Shaping a minibinder for UPF0125 protein EV663_104171

How can a helical binder cover a surface where aromatic rings, exposed backbone and charged groups lie side by side? Burying a ring is usually favorable, but burying a charge costs it its water. A 68-residue minibinder faced this problem on the strands and loops of UPF0125 protein EV663_104171, from Pseudomonadota. All structures and outcomes here were computed, with a predicted interface, not an experiment, deciding each comparison.

The target was: MIVSIAYAKPNMQVWKNIDIAEGSCVRDVILASGLLEQFPEIDLDENKVGIFGALAKLDKPVKEGDRVEIYRPIHPDAERLDQK

The starting binder was: GPSPAEEARWRAAYKAIGDRIADLLQNGSTRAEVRELRRRFEDSRRELAAFPEGYALLDDFIRRLERQ

In silico complex, binder last:
Amino acid sequence: MIVSIAYAKPNMQVWKNIDIAEGSCVRDVILASGLLEQFPEIDLDENKVGIFGALAKLDKPVKEGDRVEIYRPIHPDAERLDQK
Amino acid sequence: GPSPAEEARWRAAYKAIGDRIADLLQNGSTRAEVRELRRRFEDSRRELAAFPEGYALLDDFIRRLERQ
């Protein structure tokens, strides 16, 4: 089945399609995506994850066409404004 | 926290903006299309502010589209 995964920070945004086995969960999609290796700052105990903006547990099943989202932590305004 | 009606509006706005981002990333975009997306995102700010992490995700991707 085809799902997508998205992760963003101000200077780098990744959105990719993942072909994954039926019955996979959010964790499986994240692990298959390679994003944990590409972005060492991602910590699944700290970063919230979701599907279409709805927060999800890592063991939540995904279905065809779902978008898994890894959210960056929201920091004090000074850090959030460092891009601008 | 948000009422059930506010949550429904927030989720609808979030999904609509996210789906448009996905379409423009996959199919390419014009500057006009990206400006319209930014305007829709800003028009939905009140609804989207209920989920700051999701707001940041959408904003970061809109910035990517604006920079190309």

Each variant was made from the incumbent, the best design so far, and compared with it. Residues belong to the binder unless marked as the target's.

The first variant combined D19Q and A56M. In helix 1, D19 formed a salt bridge with target R67; in helix 3, A56 grazed target R72 and I74. Predicted binding hardly changed. The bridge disappeared while methionine settled against target R72 and I74, perhaps an even trade.

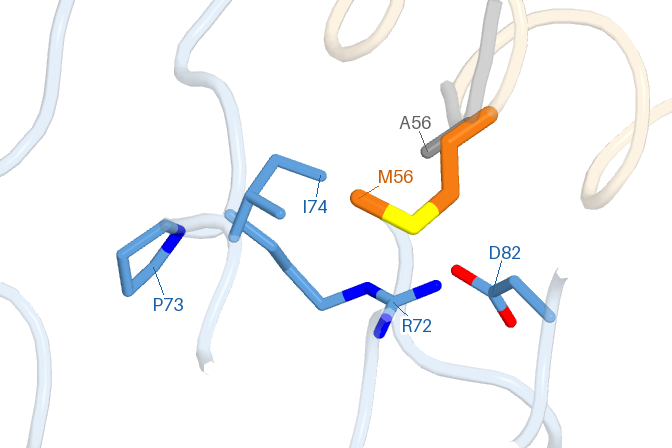
A56M near target R72 and I74, with the old side chain gray, the new one orange and target residues blue. Dashes in these pictures mark polar contacts in a single prediction; a bond that most other predictions lack is treated as absent in the text.

Next came R11K and G54V. R11 in helix 1 rested on target A54, and loop residue G54 skimmed target Y71. The modelled interface deteriorated. Valine reached target G53 and Y71, but F51 lost both, and lysine found no lasting partner. Valine may have displaced its neighbor.

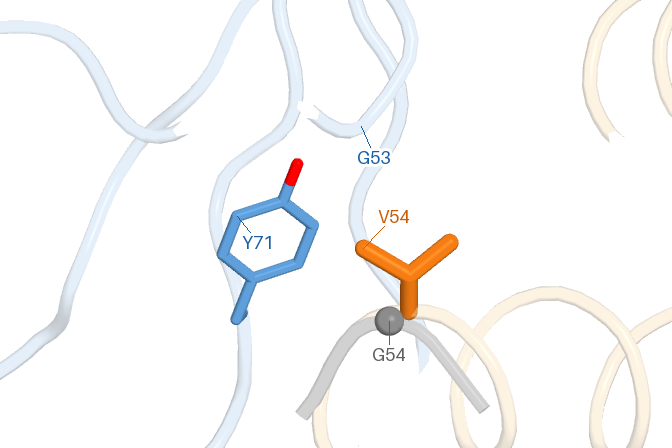
G54V beside target G53 and Y71.

R11V and A56E revisited the contact with target A54 and the position grazing target R72 and I74. Predicted binding held level. Valine kept the former contact, while glutamate paired with target R72, though L57 lost some packing. Position 11 apparently did not require a charge.

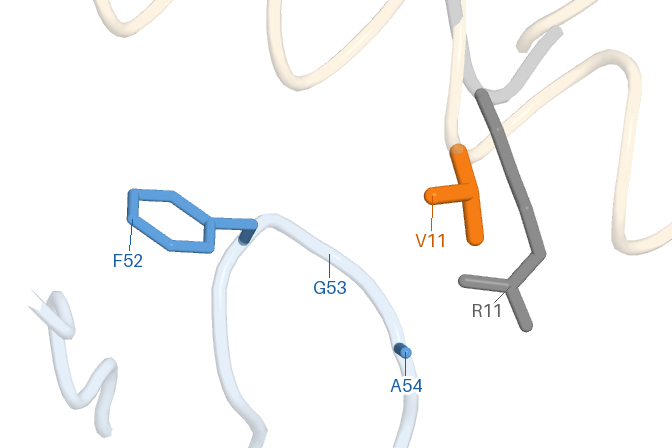
R11V with target F52, G53 and A54.

D60G and R64T altered helix 3, where D60 touched target A8 and K9 and paired with target R72, and R64 hydrogen-bonded to the backbone of target Q13. They were predicted to weaken binding. Threonine still bonded to that glutamine, but glycine gave up the aspartate's contacts and may have loosened the helix.

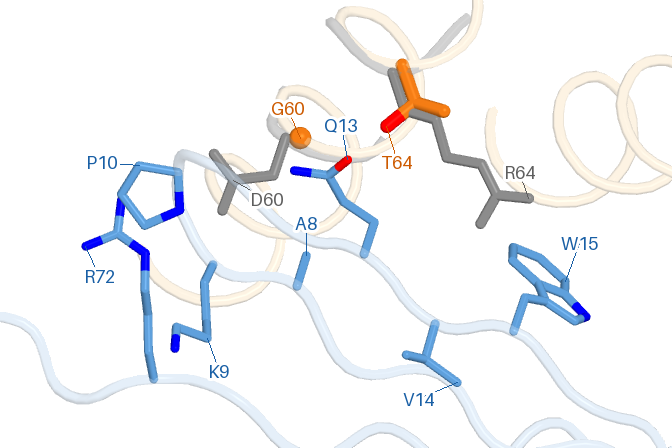
D60G and R64T near target A8, K9, Q13 and R72.

G54E changed the glycine near target Y71, and F61V changed a helix 3 ring lying across target A6, Y7, A8, Q13, V14 and W15. The modelled interface deteriorated sharply, leaving no reliable placement for the binder. Valine was plausibly too small for that patch, though the glutamate could also have contributed.

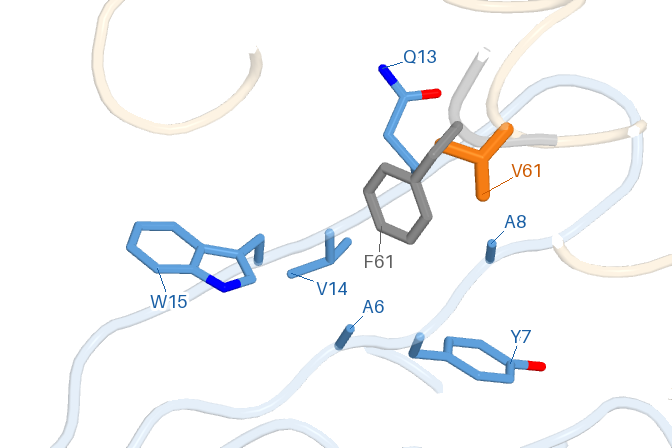
F61V among target A6, Y7, A8 and W15.

Y14A was paired with F51W. Y14 in helix 1 covered target F52 and G53 and hydrogen-bonded to target E69; loop residue F51 touched target G53, L55 and Y71. The pair was predicted to impair binding. Alanine made only a backbone hydrogen bond to target R67, and tryptophan shifted to target A54. Lost packing at either site could explain this.

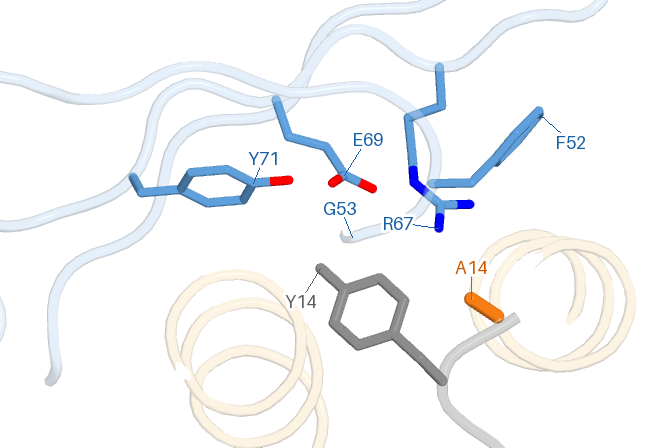
Y14A with target F52, G53, R67 and E69.

G54L and F61D returned to the glycine by target Y71 and the ring spanning the target's strands. Predicted binding fell steeply, and no trustworthy complex emerged. Aspartate probably suited that largely nonpolar patch poorly, although position 54 had again changed too.

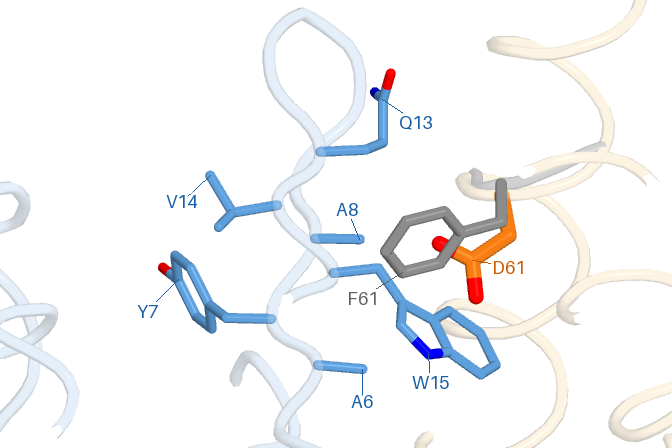
F61D, laid onto the earlier design's pose, near target A6, A8 and W15.

E53Q and R64Y involved a loop glutamate salt-bridged to target K48 and the arginine bonded to target Q13. The modelled interface fared about the same. Both new residues kept the packing without the polar bonds, suggesting that those bonds were dispensable.

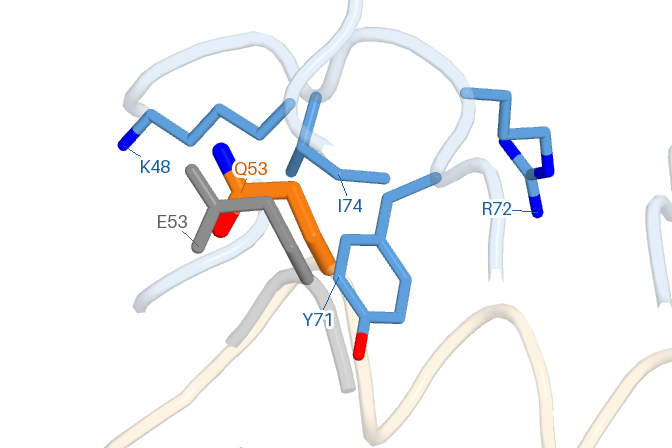
E53Q beside target K48, Y71 and I74.

L57K accompanied F61D. L57 in helix 3 lay against target Y7, A8, E69 and Y71, adjoining the strand patch under F61. These mutations were predicted to weaken binding greatly. The binder could not be placed with confidence, probably because two charges now faced burial.

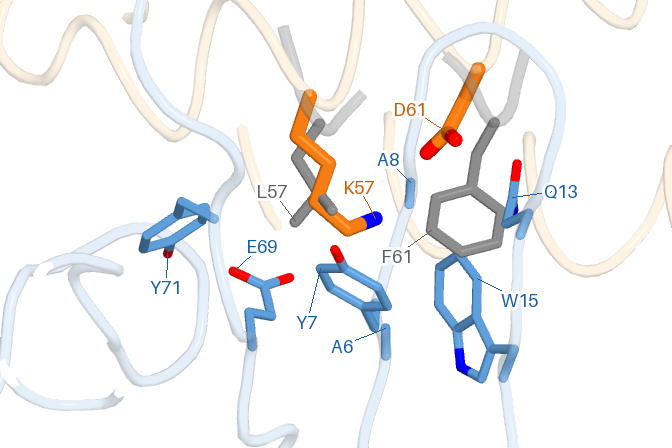
L57K and F61D with target Y7, A8, W15 and Y71.

I21L and F51E changed a helix 1 contact with target W15 and the ring on target G53, L55 and Y71. Little changed in predicted binding. Leucine retained the tryptophan contact, while glutamate scarcely reached the target and D19 lost its salt bridge. The ring at 51 seemed expendable.

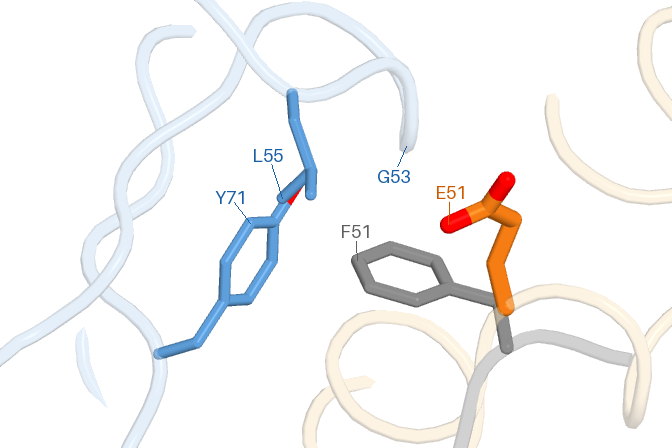
F51E near target G53, L55 and Y71.

Then came A22Y and D60Q. A22 in helix 1 touched target W15, while D60 met target A8, K9 and R72. The modelled interface improved, and this variant replaced the starting design as incumbent. Tyrosine lay against target W15 and hydrogen-bonded to target N17; glutamine contacted target A8 and P10 without the salt bridge. Aromatic packing may have helped, but neither mutation was tested alone.

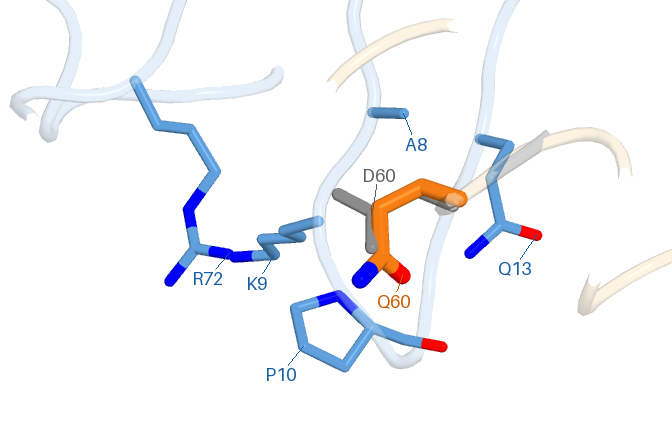
D60Q with target A8, K9, P10 and R72.

R46A and E53Y followed. R46 in helix 2 had no consistent partner, whereas E53 paired with target K48 and touched target L55, Y71 and I74. Together they were predicted to strengthen binding, and both were kept. Tyrosine preserved the packing and hydrogen-bonded to target E79. Its ring may have covered this mixed surface better, though an indirect effect of R46A remained possible.

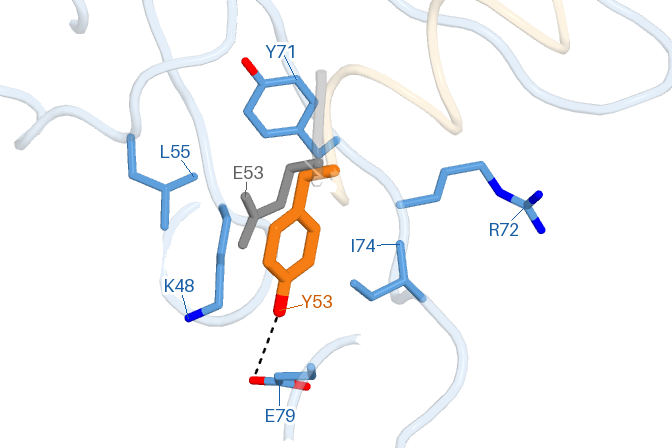
E53Y among target K48, L55, Y71 and E79.

L25F and L57E replaced two leucines, one in helix 1 brushing target W15, the other seated on target A6, Y7, A8, E69 and Y71. Predicted binding was severely impaired, with no dependable arrangement of the complex. Burying a carboxylate near target E69 was a likely cause, although the phenylalanine could not be excluded.

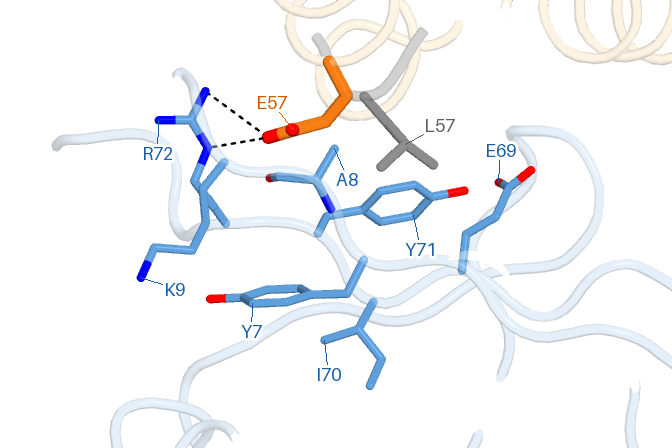
L57E near target Y7, A8, E69 and Y71.

F51Y and P52V changed adjacent loop residues, with F51 now touching target G53 and P52 touching target I74 and D82. The modelled interface improved, giving a new incumbent. Y51 had no stable contact, but V52 met target G53. Y53 left target I74 and formed a backbone-to-backbone hydrogen bond with target G53. Removing proline may have let the loop settle differently.

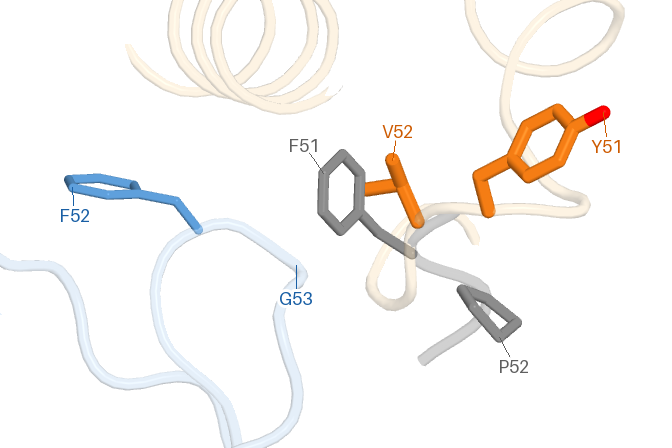
P52V and F51Y near target F52 and G53, with the old binder laid onto the new pose.

Y14F removed the hydroxyl from the tyrosine bonded to target E69, while Q60L changed the residue on target A8, K9 and P10. Predicted binding weakened greatly. Leucine kept those contacts and phenylalanine still covered target F52 and G53, but the bond to target E69 vanished, as did D19's salt bridge. The hydroxyl probably mattered, consistent with the Y14A variant, though neither isolated it.

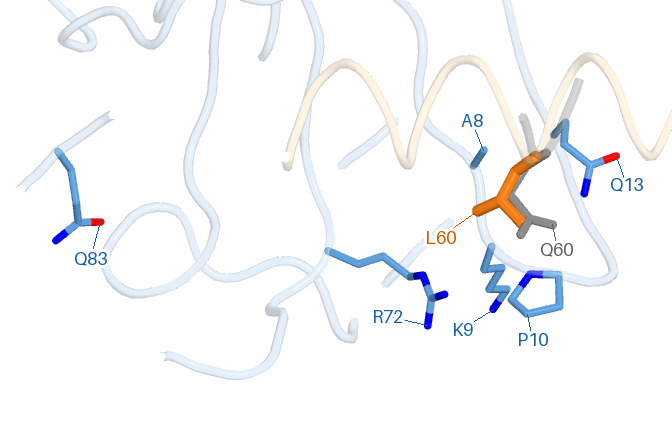
Q60L beside target A8, K9 and P10.

Y22M and R63D changed the ring on target W15 and a helix 3 arginine without a regular partner. The modelled interface deteriorated markedly. Methionine still touched the tryptophan and aspartate made no lasting contact, yet V52 and Y53 lost their hold on target G53. The local contacts did not explain that distant shift.

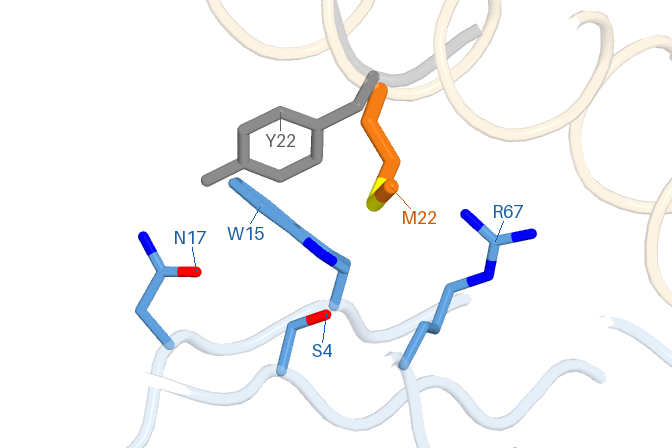
Y22M with target W15 and N17.

The best design therefore carried A22Y, R46A, F51Y, P52V, E53Y and D60Q. Its interface was confidently modelled, and it was predicted to bind far better than the start.

Its sequence was: GPSPAEEARWRAAYKAIGDRIYDLLQNGSTRAEVRELRRRFEDSRAELAAYVYGYALLDQFIRRLERQ

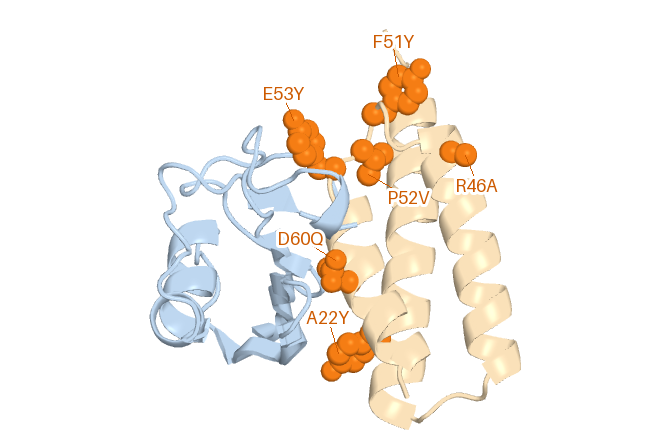
The final complex, with the target pale blue, the binder pale orange and side chains that differ from the start as orange spheres.

What did this target want? With the caution that mutations always came in pairs, the predictions favored hydrophobic L57 and F61 over the target's strands, Y14 offering a hydroxyl to target E69, and an aromatic residue at 22 against target W15. They also favored glutamine at 60 and a loop with V52 and Y53 against target G53. Positions 11 and 51 tolerated quite different side chains, and individual salt bridges seemed optional. The predictions argued against charges at 57 or 61, shrinking F61, losing either helix 1 tyrosine, putting glycine at 60, or replacing the glycine at 54.